A nanobody against a YozE family protein

The target was a YozE family protein from Gammaproteobacteria, possibly a single domain of it.

Target sequence: MNQRKHEPSNFYVWLLKQTDQKSPIGDLAKDVKIDTFFPRAGSSIEPFKKYLMQKSVDSLVIQALEDAWLKYSESNTSEITGLTRP

Starting nanobody: QVQLQESGGGLVQAGGSLRLSCAASAAISSFKYVGWYRQAPGKERAAAAAATSDGVTYAADSVKGRFTISRDNAKNTVYLQMNSLKPEDTAVYYCAAGQRFTSFSGYWGQGTQVTVSS

The site comprised two largely helical stretches of the target, Lys22 to Ile34 and Leu52 to Ala64, the second including a loop from Ser56 to Asp58. Nanobody numbering here is sequential along the chain. All structures and binding effects came from computation, and none was measured. A script chose the replacements, making each mutant from the current lead.

The F101K mutant looked like a step backward in predicted binding. It exchanged an aromatic ring in the binder's CDR3 for a flexible cation. Neither it nor the starting design could be placed reliably on the target, so no contact explained the difference.

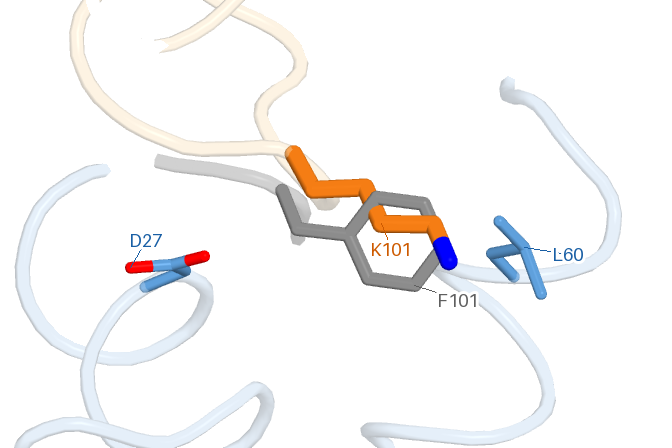
F101K near target Asp27 and Leu60, with the old binder overlaid on the new pose, the old side chain gray, the new one orange and target residues blue. The close-ups each come from a single predicted structure, whose polar contacts are dashed; a bond that most other predictions lack is treated as absent in the text.

Given T102N, the binder was expected to fall short of the starting design. This CDR3 replacement traded a branched hydroxyl side chain for an amide, but the binding mode remained too uncertain to interpret.

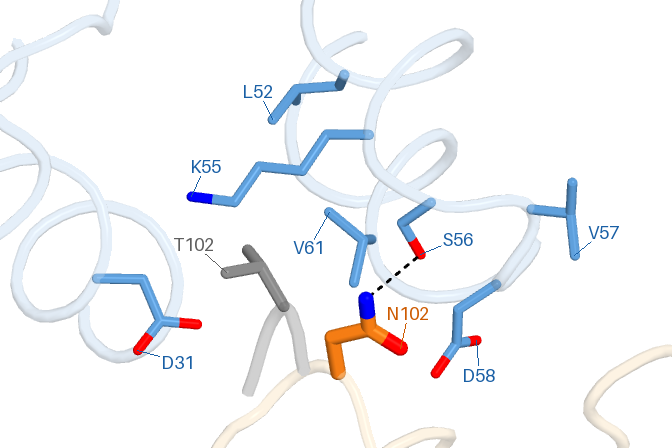
T102N with target Asp31, Leu52, Lys55 to Asp58 and Val61.

With T52N, the binder was predicted to outbind the starting design by a wide margin. A defined complex emerged, in which Asn52 of CDR2 hydrogen-bonded to target Asp27. The amide reaches farther than a threonine hydroxyl and plausibly anchored the loop to that carboxylate. This mutant became the current lead.

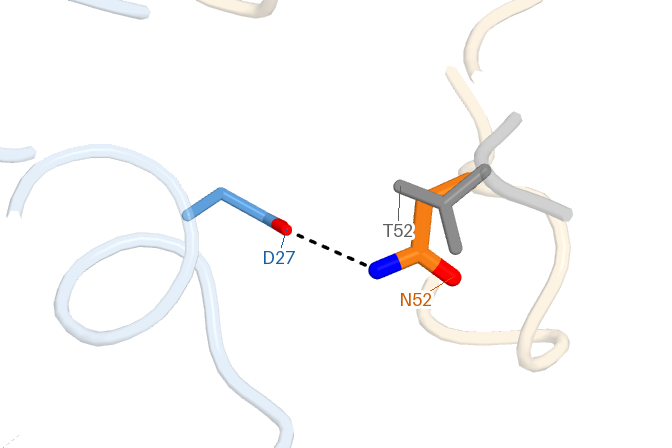
T52N with target Asp27.

Y33M/N52G/Y58L/T102D was computed to reduce affinity sharply, and left no dependable pose. In the lead, binder Tyr33, Asn52 and Tyr58 had all hydrogen-bonded to target Asp27, and Thr102 to target Asp31. The replacements stripped those side-chain donors and risked setting one carboxylate against another, though no single change could be blamed.

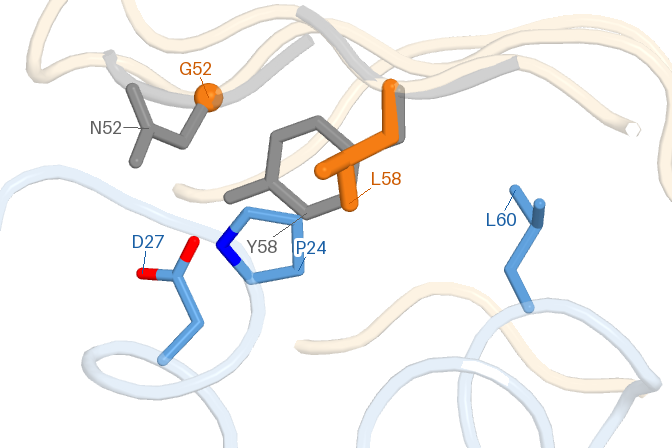
Y58L and N52G overlaid on the earlier pose, with target Pro24, Asp27 and Leu60.

When Y33F/G98R/R100Y/F104P was modeled, the complex was stabilized. In CDR3, Arg98 made a salt bridge to target Asp58 where glycine had offered no lasting contact, Tyr100 lay against Ile34 as arginine had, and Pro104 grazed Lys55 and Ser56 instead of Asp58. In CDR1, Phe33 gave up the tyrosine's bond to Asp27 and just reached Leu60. Binder Val56 and Phe101 also gained contacts with target Pro24 and Leu60, respectively. The salt bridge was an appealing explanation, but the changes came together, and all passed into the new lead.

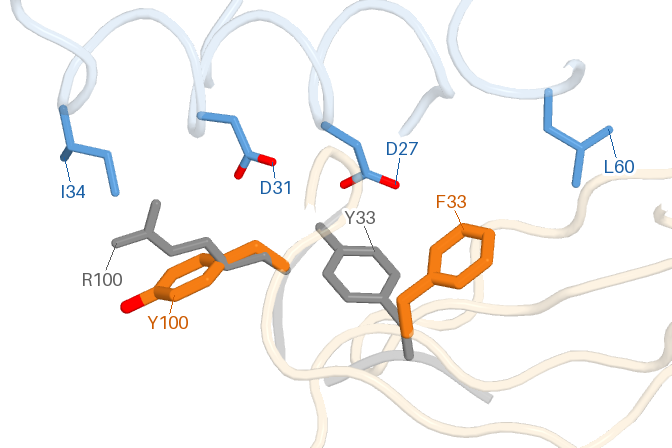
R100Y and Y33F with target Asp27, Asp31, Ile34 and Leu60.

The N52D/V56E/T102S mutant probably bound much worse, by prediction, and its placement became uncertain. Binder Asn52 had bonded to target Asp27, Val56 had rested on Lys22 through Pro24, and Thr102 had bonded to Asp31 while touching Leu52. Adding acids near Asp27 may have been repulsive, and serine lacked threonine's methyl group for nonpolar contact.

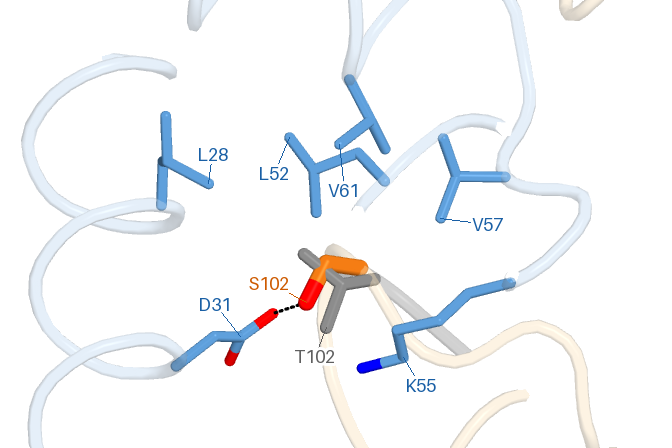
T102S with target Leu28, Asp31, Leu52, Lys55, Val57 and Val61.

V56A/F101L/P104G looked like a long step backward in the model, with no settled complex. Binder Phe101 had nestled among target Asp27, Leu28, Leu60, Val61 and Ala64, and leucine might have underfilled that mostly hydrophobic patch. However, alanine also shortened the side chain facing Pro24, and glycine could have loosened CDR3 where proline had restrained it.

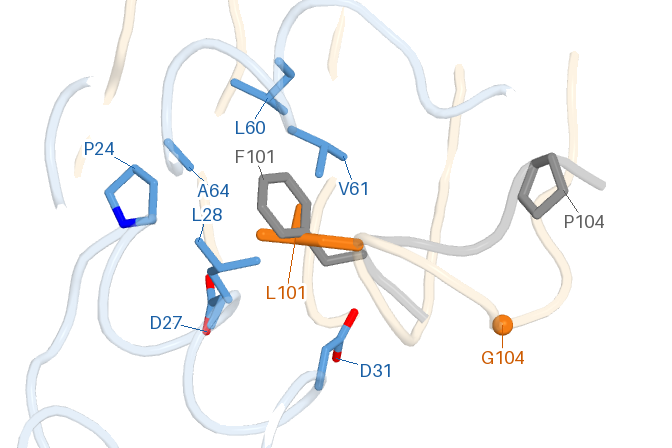
F101L and P104G with target Pro24, Asp27, Leu28, Asp31, Leu60, Val61 and Ala64.

Given D54G/V56I/T57I, all in CDR2, the binder was expected to surpass the current lead. Ile57 settled against target Ser23 and Asp27, which threonine had not steadily reached. Ile56 lost valine's contacts, and position 54 stayed clear of the target. Elsewhere, binder Phe33 closed on Leu60, Phe101 reached Pro24, and Ser105 paired backbone to backbone with target Ser56, although Tyr58 lost its bond to Asp27. The interface seemed to have reseated, and this mutant took over as lead.

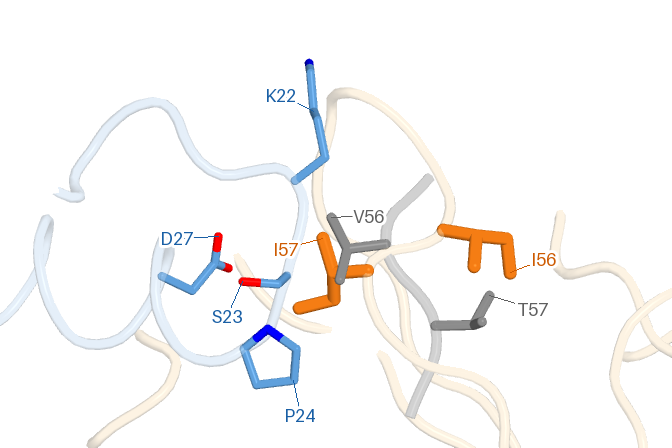
V56I and T57I with target Lys22, Ser23, Pro24 and Asp27.

With I57L, the binder was predicted to underperform the lead badly. Leucine did not hold on to target Ser23 or Asp27. Binder Phe33 shifted from Leu60 to Asp27 and Phe101 left Pro24, while new contacts from Ala47 and Ile56 evidently did not compensate. Since the two side chains are isomers, shape seemed to matter more than hydrophobicity alone.

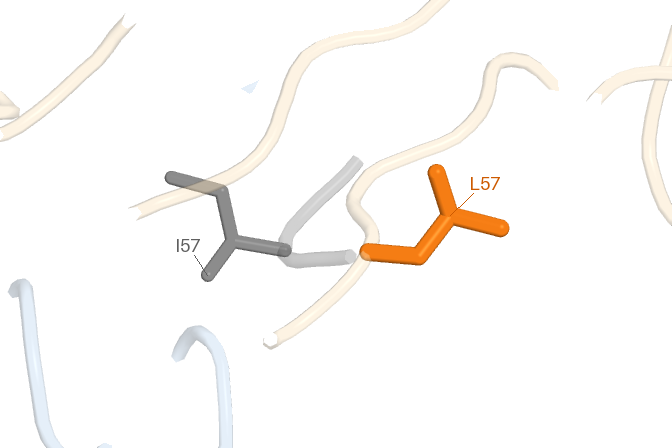
I57L, with the old binder overlaid on the new pose.

R98G was a strongly affinity-reducing change in the calculation. It removed the salt bridge to target Asp58, and the complex was no longer well defined. Earlier designs had docked with glycine here, but this lead apparently relied on the arginine.

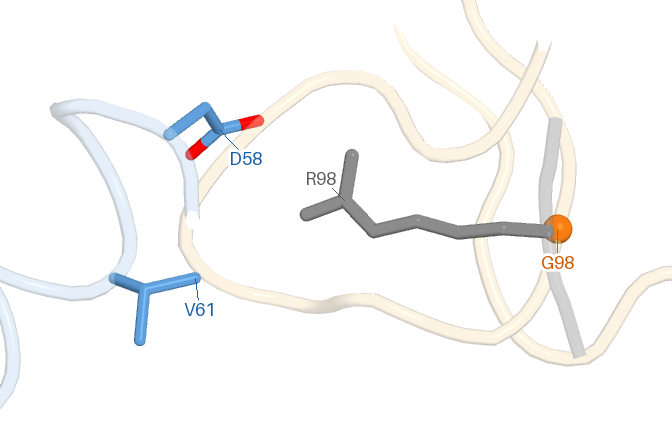
R98G overlaid on the earlier pose, with target Asp58 and Val61.

When Y100H was modeled, the stability of the complex was essentially unaffected, and the lead was kept. The smaller ring only brushed target Asp31 and Ile34, whereas tyrosine had leaned on Ile34. Binder Thr102 lost touch with target Leu52 and Ser105 lost its backbone pairing, suggesting some slack in these contacts.

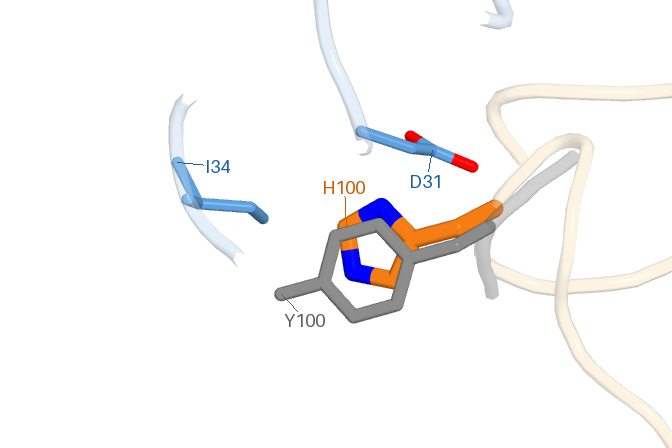
Y100H with target Asp31 and Ile34.

The S105N mutant probably bound about equally, as modeled, and was not carried forward. Binder Ser105 had hydrogen-bonded to the backbone of target Ser56 and touched Asp58, while asparagine made no lasting contact. Binder Arg98 drew closer to Asp58, perhaps offsetting the loss.

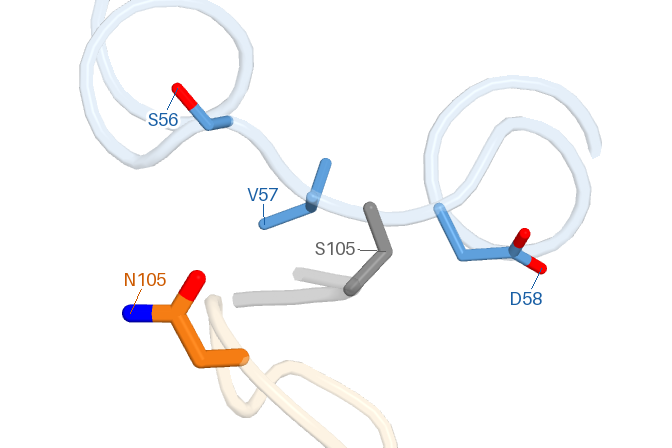
S105N with target Ser56, Val57 and Asp58.

F33W/A50S/S105T looked like a major setback in predicted binding. Tryptophan only skimmed target Leu60, where phenylalanine had sat firmly, and position 50 in CDR2 stayed marginal to that leucine. Thr105 lost the bonds to target Ser56, but asparagine had lost them harmlessly, so a poorly fitting indole was one plausible cause.

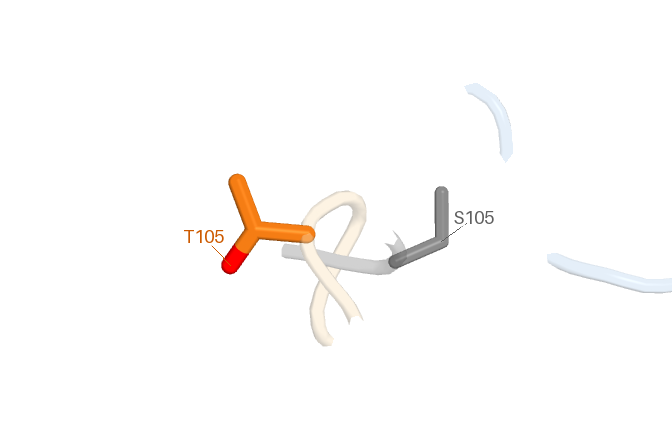
S105T, with the old binder overlaid on the new pose.

Given F33Y/I57T/Y100R/S105K, the binder was expected to fall far short of the lead. Tyr33 made only glancing contact with target Leu60, and Thr57 and Lys105 disengaged from the target. Arg100 lay against both Asp31 and Ile34, which apparently could not offset the losses elsewhere.

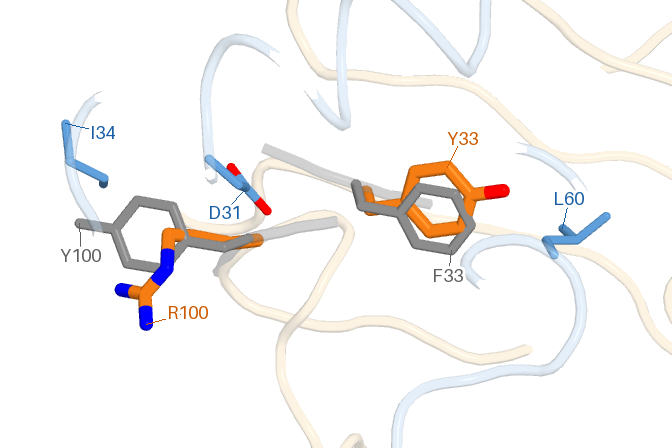
Y100R and F33Y with target Asp31, Ile34 and Leu60.

With I57T alone, the binder was predicted to bind far more weakly than the lead. Contact with target Ser23 and Asp27 vanished, and binder Phe33 and Phe101 slipped off Leu60 and Pro24, much as with leucine. Threonine shares isoleucine's branching but is shorter and polar, so the position seemed to need both shape and nonpolar reach.

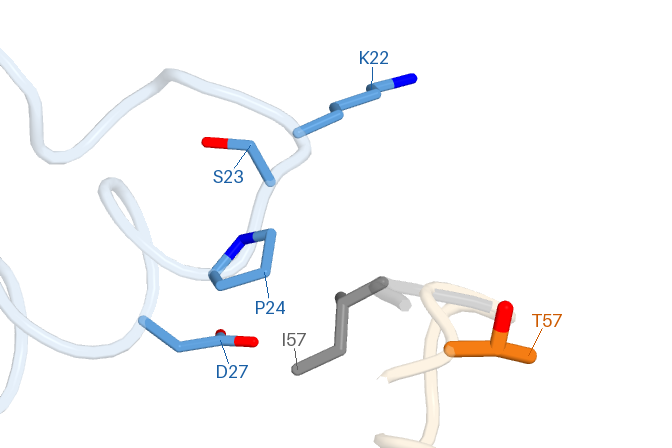
I57T with target Lys22, Ser23, Pro24 and Asp27.

I57L/Y100R/F101Y/T102R greatly reduced computed affinity and left the pose unresolved. Leu57 had been costly by itself. In addition, Tyr101 brought a hydroxyl to phenylalanine's hydrophobic seat, and a long arginine replaced the compact Thr102 beside target Asp31 and Leu52, though their separate effects were unknown.

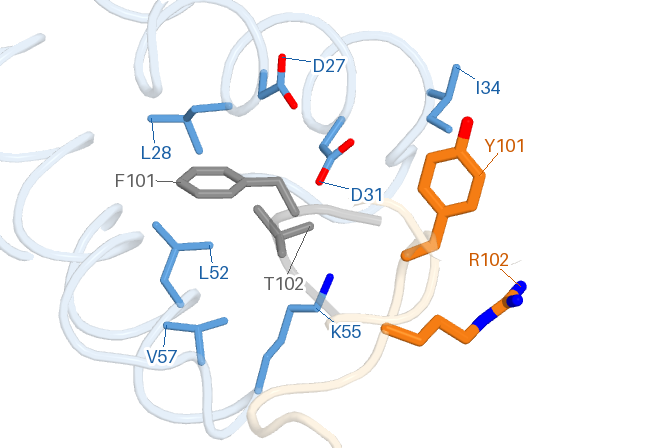
F101Y and T102R overlaid on the earlier pose, with target Asp27, Leu28, Asp31, Ile34, Leu52, Lys55 and Val57.

When N52T/I57T/R98G/Y100R was modeled, the complex was heavily destabilized. These reversions shifted the pose and removed the hydrogen bond from binder position 52 to target Asp27, the contact of position 57 with Ser23, and the salt bridge to Asp58. Arg100 merely grazed Asp31 and Ile34. The result agreed with the single replacements at 52, 57 and 98.

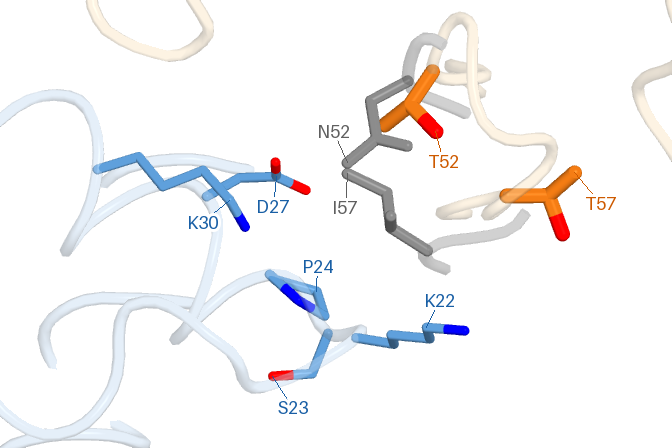
N52T and I57T with target Lys22, Ser23, Pro24, Asp27 and Lys30.

The F33Q/Y100I/S105T mutant probably bound much worse, according to the model, and could not be positioned with confidence. It removed the aromatic rings facing target Leu60 and Ile34, along with the serine bonded to Ser56. Polar glutamine seemed a poor partner for Leu60, but its share of the loss was not isolated.

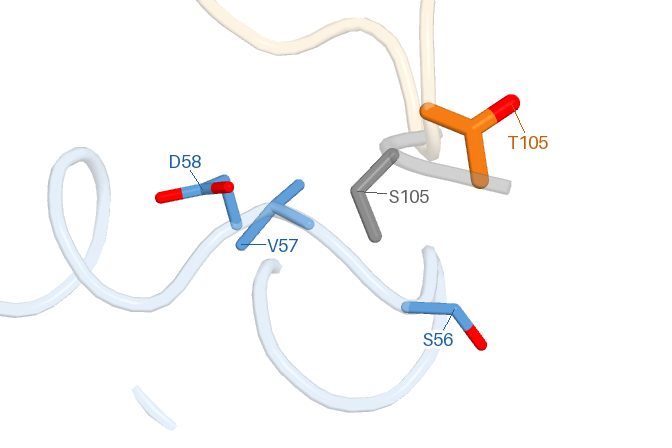
S105T with target Ser56, Val57 and Asp58.

The best design overall carried Y33F/T52N/D54G/V56I/T57I/G98R/R100Y/F104P. It had a confidently modeled interface and was predicted to bind far better than the start.

Final nanobody: QVQLQESGGGLVQAGGSLRLSCAASAAISSFKFVGWYRQAPGKERAAAAAANSGGIIYAADSVKGRFTISRDNAKNTVYLQMNSLKPEDTAVYYCAARQYFTSPSGYWGQGTQVTVSS

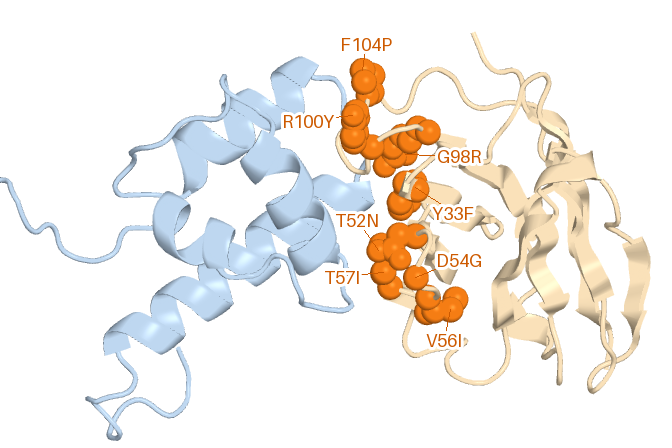
The final complex, with the target pale blue, the binder pale orange and side chains differing from the start as orange spheres.

Taken together, the predictions favored a hydrophobic center flanked by partners for the target's aspartates. Binder Phe101 occupied the patch formed by target Pro24, Leu28, Leu60, Val61 and Ala64, while Phe33, Tyr58 and framework Ala47 gathered around Leu60. At the edges, binder Asn52 donated a hydrogen bond to Asp27, Thr102 bonded to Asp31, and Arg98 paired with Asp58, joined by framework Tyr37. Single replacements argued most clearly for an amide at 52, a cationic arginine at 98, and isoleucine specifically at 57, against target Ser23 and Asp27.

The predictions tolerated histidine at binder position 100 and asparagine at 105. They disfavored leucine or threonine at 57 and loss of Arg98. On weaker evidence, mostly from combined changes, they also argued against replacing Phe33, Phe101 or Thr102, and against placing acidic side chains opposite the target's aspartates.